# Substitutions in a helical minibinder against a nuclear transport factor 2 family protein

The target is a nuclear transport factor 2 family protein from Neptuniibacter, and the binder is a minibinder of 91 residues.

Target sequence: MSPWLTNYITVLESLSSADLPRLRACISEDIKFKDPFNDTSTQNEFIAIMDDMYSRLDNIHFKVHSSAEYEREAFIEWTFYGESKLTGTFSFVGTSKLISDQSGKVTHHFDYWDGSALMEKIPLIGFFIRQLRGRFSHKN

Starting binder sequence: SKDEEEDEADLKEVFNFFVEAAGGPSGAAIMGGFLIVDVLLTIKENADIEDLEEIIKDFEQAAKEEKDPAVKKVLEASVKFLKRVLKRKKQ

Predicted structure:
């Protein structure tokens, strides 16, 4: 396993709000992050998404089960664990496509979650988001 | 506080109905549930009375028109939460 991938997996598996500086250190300033709900192109946006997640959830734990890599591309399969007052304890399986640069920083992190295609078929999320549009999202 | 406990119960109901509407507790359903709860919390924290009345009207119309009973439950549970918030702001 390449050093950049070993390091990134180690950071992800130990990730907490206190570890966000460690995550920032292993990603590029222009990292492209994508998941079912987000499509971002800066380090600050990616870190903000992670920080928001850690502010809402307790007992967060990633466990990487398998990986495959070719040159500077890698695929990982993981289980995410978390807890909140809304859900109790929960978990789900996902995969990530990762790409690194010559310095070993991650430049692309694309998450594919179990059941993500179903979310694209439910227009309900769009309705909720439209309730914010043009009302008070700029007031914060 | 009692208000925070009521809000947590209302939002848990919204979350659970959303996960049900999305076909069960997949990763996408769980994270989508958190997203729509975050929208409701953003409304609670930022909307004035006029905004809130307009938003409630939009949710009520969407619920009335909705043919999927699972989605309808999400919208109706959201209205219940928003009306409780509105009542507090008018006090």
């Amino acid at each position: 396993m390449s050093p950049w991938l070993t390091n990134y997996i180690t950071v992800l598996e130990s990730l907490s709000s206190a570890d966000l500086p460690r995550l920032r250190a292993c990603i590029s300033e222009d990292i492209k992050f994508k998941d079912p709900f987000n499509d971002t192109s800066t380090q600050n946006e990616f870190i903000a998404i992670m920080d928001d997640m850690y502010s809402r959830l307790d007992n967060i734990h990633f466990k990487v089960h398998s990986s495959a890599e070719y040159e500077r591309e890698a695929f990982i399969e993981w289980t995410f664990y978390g807890e909140s007052k809304l859900t109790g304890t929960f978990s789900f399986v996902g995969t990530s496509k990762l790409i690194s640069d010559q310095s070993g920083k991650v430049t692309h992190h694309f998450d594919y979650w179990d059941g993500s295609a179903l979310m694209e078929k439910i227009p309900l999320i769009g309705f909720f988001i439209r309730q914010l549009r043009g009302r008070f999202s700029h007031k914060n | 506080s009692k208000d925070e406990e009521e809000d947590e119960a209302d939002l848990k109901e919204v979350f659970n109905f959303f996960v049900e509407a999305a076909g069960g507790p997949s990763g996408a359903a769980i994270m989508g549930g958190f997203l729509i709860v975050d929208v409701l919390l953003t409304i609670k924290e930022n909307a004035d009375i006029e905004d809130l009345e307009e938003i409630i009207k939009d949710f009520e119309q969407a619920a009335k028109e909705e043919k999927d009973p699972a989605v309808k439950k999400v919208l109706e549970a959201s209205v219940k939460f928003l009306k409780r918030v509105l009542k507090r702001k008018k006090q």

The structures described here are computed models, and each verdict of better or worse comes from predicted interface quality, not from a measured affinity.

## D38S

Asp38 lies in helix 2 of the binder, and the first variant replaces it with serine. Benchmarked against the parent sequence, here the starting design, the D38S variant is predicted to rank lower for binding. In the parent, Asp38 forms a salt bridge with the target's Arg56 and packs against it, although the target's Asp52, also negative, lies close by. The model gives no reliable placement for Ser38, so its new contacts cannot be read. A likely reason for the drop is that serine carries no charge to pair with the arginine. The starting design remains the parent.

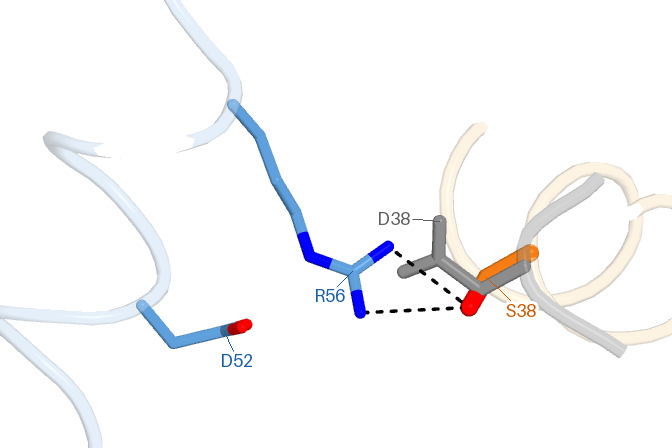
Close-up of D38S, with the old side chain gray, the new one orange, and the target's Asp52 and Arg56 blue. In every panel, a dashed line is a polar contact in that particular model; a bond that most other predictions lack is treated as absent in the text.

## L75F

Leu75 sits in helix 4 of the binder, where this variant introduces phenylalanine. If I had to sum up L75F in a word, it would be better, as far as the prediction goes. Leu75 packs against the target's Leu124 and Phe127, and Phe75 keeps both partners. The contacts therefore do not change in kind, but the larger aromatic ring probably covers more of this greasy, partly aromatic surface. L75F is carried forward into the new parent sequence.

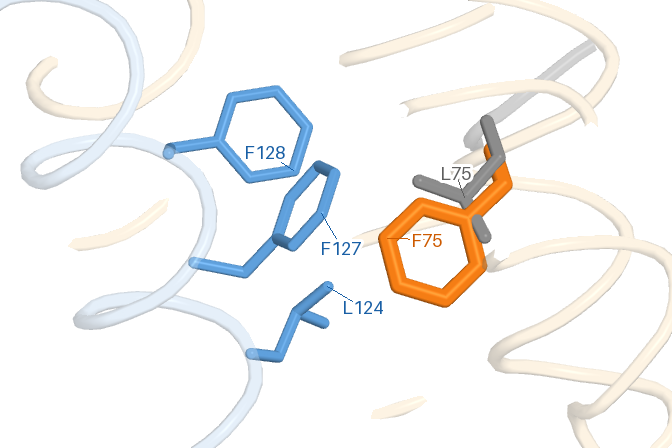
Close-up of L75F, with the old side chain gray, the new one orange, and the target's Leu124, Phe127 and Phe128 blue.

## N46K

Asn46 is near the end of helix 2 in the binder, and here it becomes lysine. N46K, within the binding region of the binder, is predicted to have a neutral influence on binding to the target. Asn46 packs against the target's Phe136, and Lys46 does the same. Lysine's long hydrocarbon chain can plausibly lie along an aromatic ring as well as asparagine does, which fits the unchanged ranking. The substitution is not kept.

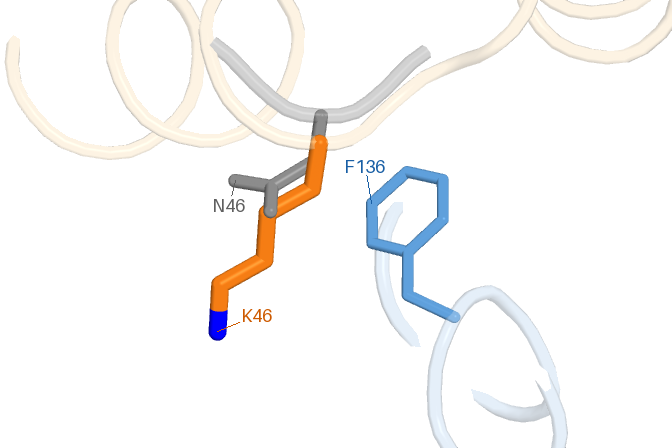
Close-up of N46K, with the old side chain gray, the new one orange, and the target's Phe136 blue.

## T42W

Thr42, also in helix 2 of the binder, is exchanged for tryptophan. The predicted effect of T42W on target engagement is a large reduction relative to the parent sequence. Thr42 packs against the target's Leu132; Trp42 holds that contact and adds Phe136. Elsewhere, however, binder Leu35 loses the target's Ile129, and binder Asp48 and Asp51 both lose salt bridges with the target's Lys139. The far bulkier side chain may gain its own contact at the expense of its neighbors' fit. The parent sequence is unchanged.

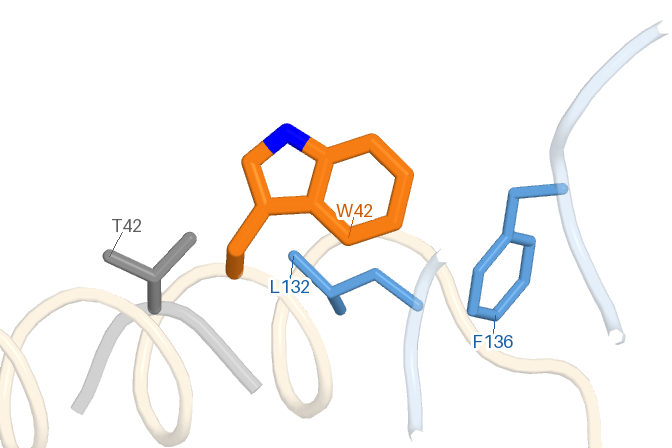
Close-up of T42W, with the old side chain gray, the new one orange, and the target's Leu132 and Phe136 blue.

## F34V

Phe34 occupies the middle of helix 2 in the binder, and valine takes its place. The F34V substitution is predicted to enhance affinity for the target. Phe34 spreads over the target's Leu57, Ser84, Leu86, Thr87 and Phe90, whereas Val34 touches only Leu57 and Arg56. The gains lie around it: binder Phe15 reaches Leu86, Met31 reaches Met53, and the backbone of Gly27 hydrogen-bonds with the backbone of Asp114. A smaller side chain may let these neighbors settle closer. Leu35 loses Ile129 and Asp51 loses Lys139, as in T42W, so those two losses alone do not decide a ranking. F34V joins L75F in the parent sequence.

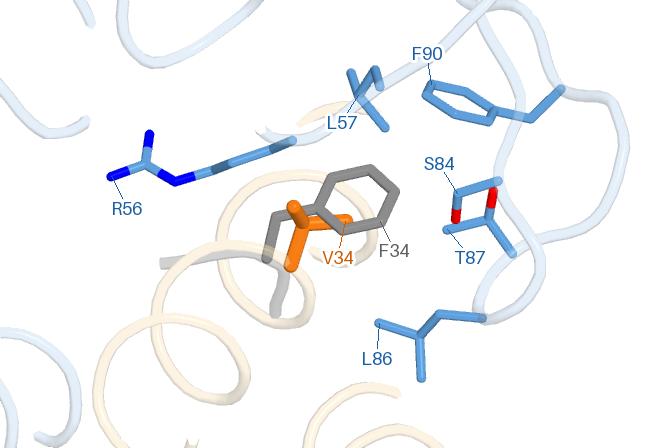
Close-up of F34V, with the old side chain gray, the new one orange, and the target's Arg56, Leu57, Ser84, Leu86, Thr87 and Phe90 blue.

## N46K in the F34V background

The same exchange of Asn46 for lysine is now made in a parent that carries L75F and F34V. If we introduce N46K here, what we expect to see is much looser binding. Position 46 itself offers no explanation, since both side chains pack against the target's Phe136. Farther away, the Gly27 backbone hydrogen bond with Asp114 disappears, as does the contact between binder Met31 and target Met53, while binder Phe18 and Ala28 pick up the target's Leu118. Why one exchange should be neutral in one background and costly in another is not clear from these contacts. The parent sequence stays as it was.

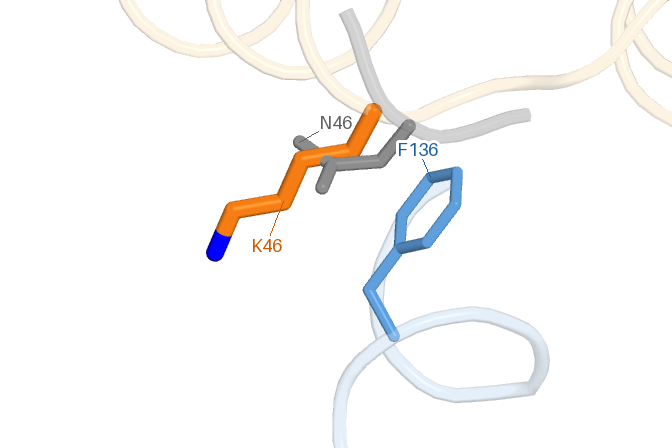
Close-up of N46K in the F34V background, with the old side chain gray, the new one orange, and the target's Phe136 blue.

## V34P, L35Y, I43V and F75L

This variant changes three helix 2 residues of the binder, through V34P, L35Y and I43V, and returns position 75 in helix 4 to leucine through F75L. Benchmarked against the parent sequence, the combination is predicted to rank far lower for binding. In the parent, Val34 packs against the target's Arg56 and Leu57, Leu35 against Phe37 and Ile125, Ile43 against Leu132, and Phe75 against Leu124 and Phe127. None of the four replacements is placed with confidence. Proline tends to disrupt a helix, which may contribute, but the four changes cannot be separated. None is kept.

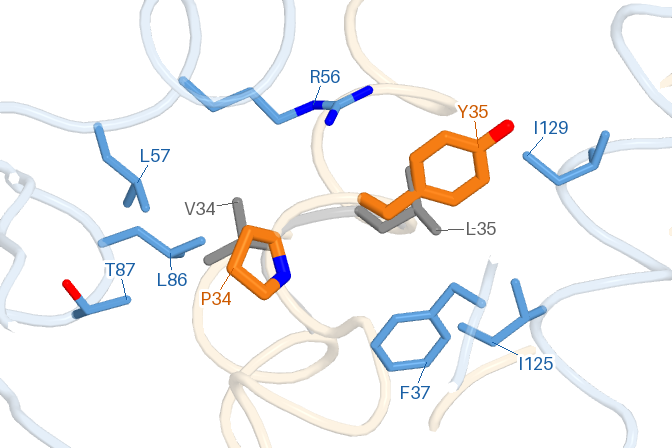
Close-up of L35Y and V34P, laid onto the earlier design's pose, with the old side chains gray, the new ones orange, and the target's Phe37, Arg56, Leu57, Leu86, Thr87, Ile125 and Ile129 blue.

## E8L, V39I, N46K and A70K

Four substitutions arrive together: E8L in helix 1 of the binder, V39I and N46K in helix 2, and A70K in helix 4. If I had to sum up the set in a word, it would be better, again by prediction. Glu8 makes only slight contact with the target's Lys85, while Leu8 packs against it. Ile39 keeps Val39's partners, Phe128 and Leu132, and adds Ile129, consistent with its slightly larger greasy side chain. Lys46 still packs against Phe136, and position 70 has no steady target contact before or after.

The Gly27 backbone hydrogen bond is lost, yet the ranking rises. N46K brought no gain alone in either earlier test, so the improvement probably rests on the other substitutions or on the combination. All four enter the parent sequence.

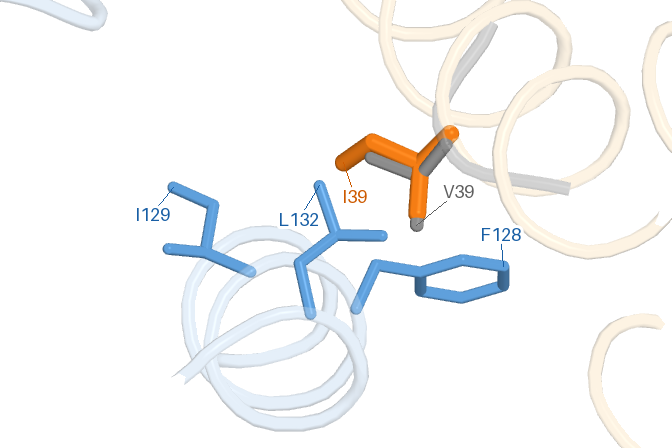
Close-up of V39I, with the old side chain gray, the new one orange, and the target's Phe128, Ile129 and Leu132 blue.

## A62K

Ala62 belongs to helix 3 of the binder, and this variant makes it lysine. A62K, within the binding region of the binder, is predicted to have a neutral influence on binding to the target. Both side chains pack against the target's Phe127. Lys62 also comes near the target's Arg130, a like charge that may offset the new contacts made by binder Asp58 with Phe127 and by Phe75 with Phe128. Alanine is retained.

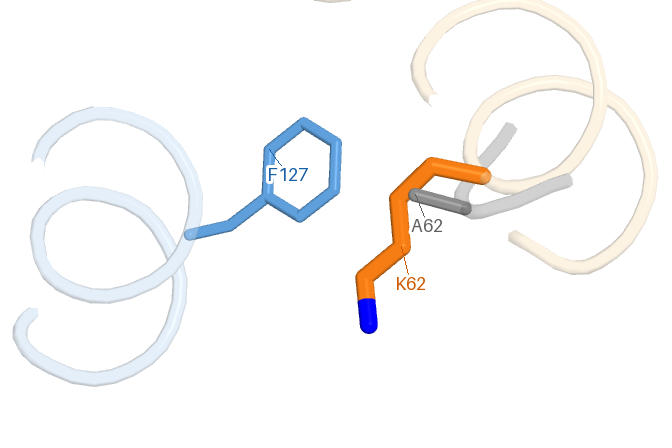
Close-up of A62K, with the old side chain gray, the new one orange, and the target's Phe127 blue.

## D38S in the later background

Asp38 is again replaced by serine, this time in the parent with the six accumulated substitutions. The predicted effect of D38S on target engagement is a large reduction relative to the parent sequence. Here Ser38 is placed clearly: it hydrogen-bonds to the target's Arg56 and packs against it, but the salt bridge is gone, and binder Val34 no longer touches that arginine. A neutral hydrogen bond is probably a weak substitute for paired charges. Asp38 stays.

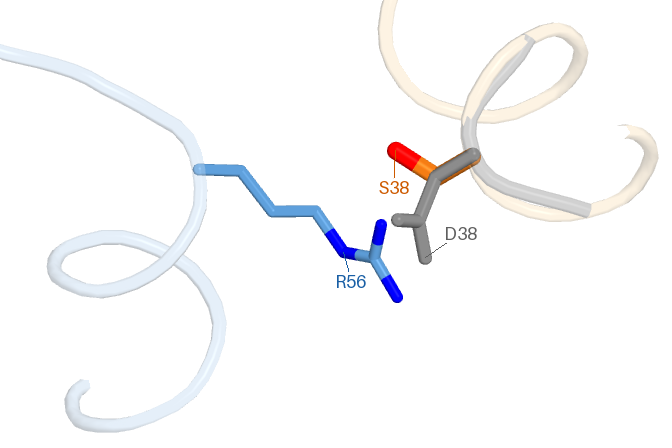
Close-up of D38S in the later background, with the old side chain gray, the new one orange, and the target's Arg56 blue.

## G32H

Gly32 is a helix 2 residue of the binder, and histidine replaces it. The G32H substitution is predicted to reduce affinity for the target greatly. Gly32 lies against the target's Phe37 and Ile125 with only slight contact, and His32 has no dependable placement. Glycine has no side chain, so a ring added here probably lacks room. The parent sequence keeps its glycine.

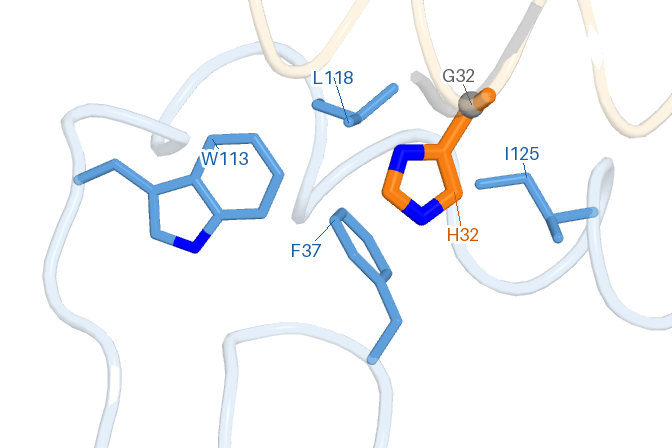
Close-up of G32H, with the new side chain orange and the target's Phe37, Trp113, Leu118 and Ile125 blue.

## F59L

Phe59 is in helix 3 of the binder, and leucine is put in its place. If we introduce F59L, what we expect to see is looser binding. Phe59 packs against the target's Phe127, Phe128 and Gln131; Leu59 keeps the two phenylalanines but loses Gln131. New contacts from binder Ile36 to Ile125 and from Ser78 to Phe128 do not rescue the ranking. The smaller, non-aromatic side chain likely covers this surface less well. Phe59 is retained.

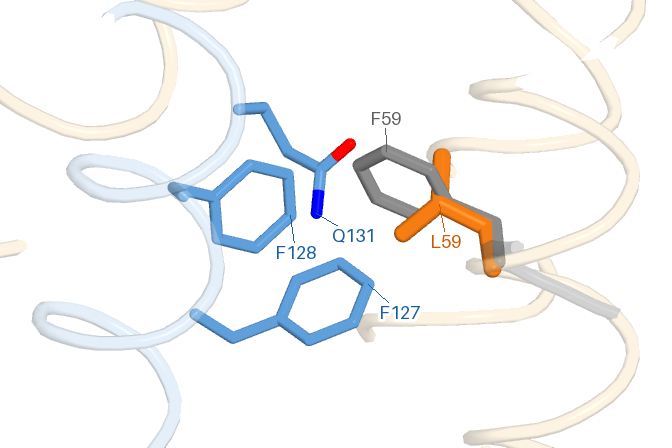
Close-up of F59L, with the old side chain gray, the new one orange, and the target's Phe127, Phe128 and Gln131 blue.

## I30S

Ile30, near the start of helix 2 in the binder, becomes serine. Benchmarked against the parent sequence, the I30S variant is predicted to rank far lower for binding. Both residues pack against the target's Phe90, but serine is smaller and polar, and so probably a poorer partner for an aromatic ring. Contacts also vanish elsewhere: binder Leu8 with Lys85, Ser26 with Asp114, and the backbone hydrogen bond between Ala28 and Asp114. Isoleucine stays.

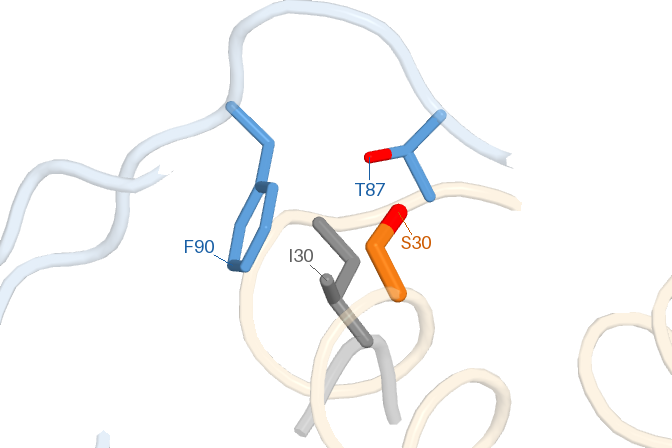
Close-up of I30S, with the old side chain gray, the new one orange, and the target's Thr87 and Phe90 blue.

## K46R

Lys46, the helix 2 residue introduced with the set of four, is exchanged for arginine. If I had to sum up K46R in a word, it would be neutral, by prediction. Lys46 and Arg46 both pack against the target's Phe136. The two side chains are long and positively charged, which probably makes them interchangeable here. Lysine is kept.

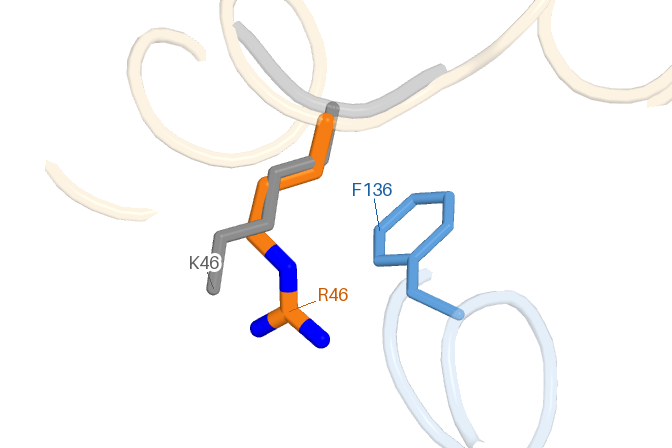
Close-up of K46R, with the old side chain gray, the new one orange, and the target's Phe136 blue.

## V34A, K46L, E54Q and I55V

This variant combines V34A and K46L in helix 2 of the binder with E54Q and I55V in helix 3. Together, within the binding region of the binder, they are predicted to strongly disfavor binding to the target. In the parent, Val34 packs against the target's Arg56 and Leu57, Lys46 against Phe136, and Ile55 against Arg135, which Glu54 only grazes. No replacement has a trustworthy position. Smaller side chains at 34 and 55 and lost charges at 46 and 54 could each contribute, but nothing isolates them. The parent sequence is unchanged.

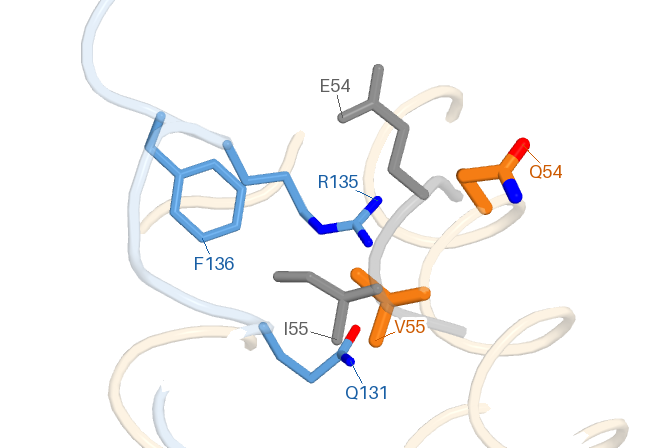
Close-up of I55V and E54Q, with the old side chains gray, the new ones orange, and the target's Gln131, Arg135 and Phe136 blue.

## G32Y

Gly32 in helix 2 of the binder is now replaced by tyrosine. The predicted effect of G32Y on target engagement is a large reduction relative to the parent sequence. The slight contact of Gly32 with the target's Phe37 and Ile125 gives way to a side chain that the model cannot place reliably. As with histidine, the added bulk is the probable difficulty. Glycine remains.

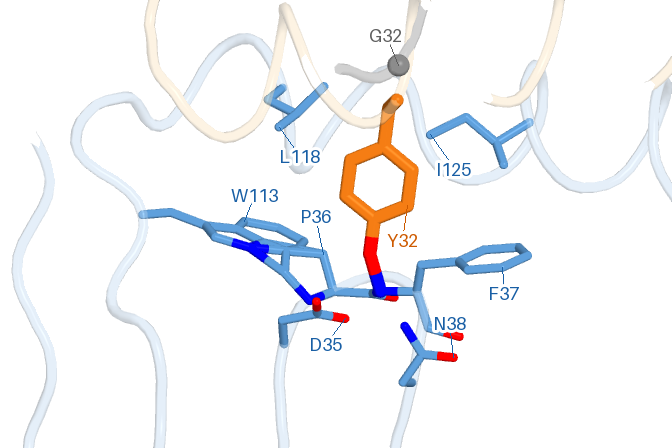
Close-up of G32Y, with the new side chain orange and the target's Asp35, Pro36, Phe37, Asn38, Trp113, Leu118 and Ile125 blue.

## The best design

The best design overall is the parent sequence established by the set of four. It carries E8L, F34V, V39I, N46K, A70K and L75F, and is predicted to rank far above the starting design.

Final binder sequence: SKDEEEDLADLKEVFNFFVEAAGGPSGAAIMGGVLIVDILLTIKEKADIEDLEEIIKDFEQAAKEEKDPKVKKVFEASVKFLKRVLKRKKQ

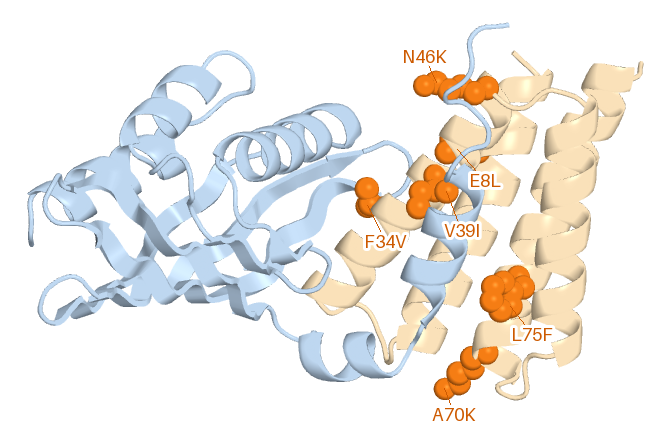
The whole final complex, with the target pale blue, the binder pale orange, and the side chains that differ from the start shown as orange spheres.

## What this target wants from a binder

The predictions favor a binder whose helix 2 lies along the target with greasy side chains of fitted size. Position 30 wants a hydrophobic residue against Phe90. Position 34 does better with valine than with phenylalanine, while proline and alanine there were tested only in combinations that fell. Isoleucine at 39 and leucine at 8 belong to a favorable set, so their separate worth remains open.

Helices 3 and 4 call for aromatic side chains at 59 and 75, facing the target's Phe127 and its neighbors. Position 38 needs a negative charge to pair with Arg56, since serine lowers the ranking in both backgrounds. At 46, lysine and arginine are equivalent in the final background, although moving from asparagine to lysine alone gave inconsistent results. Position 62 tolerates either alanine or lysine.

What the predictions advise against is bulk where the fit is close, as with histidine or tyrosine at 32 and tryptophan at 42, and polar or uncharged replacements where a greasy contact or a salt bridge already does the work.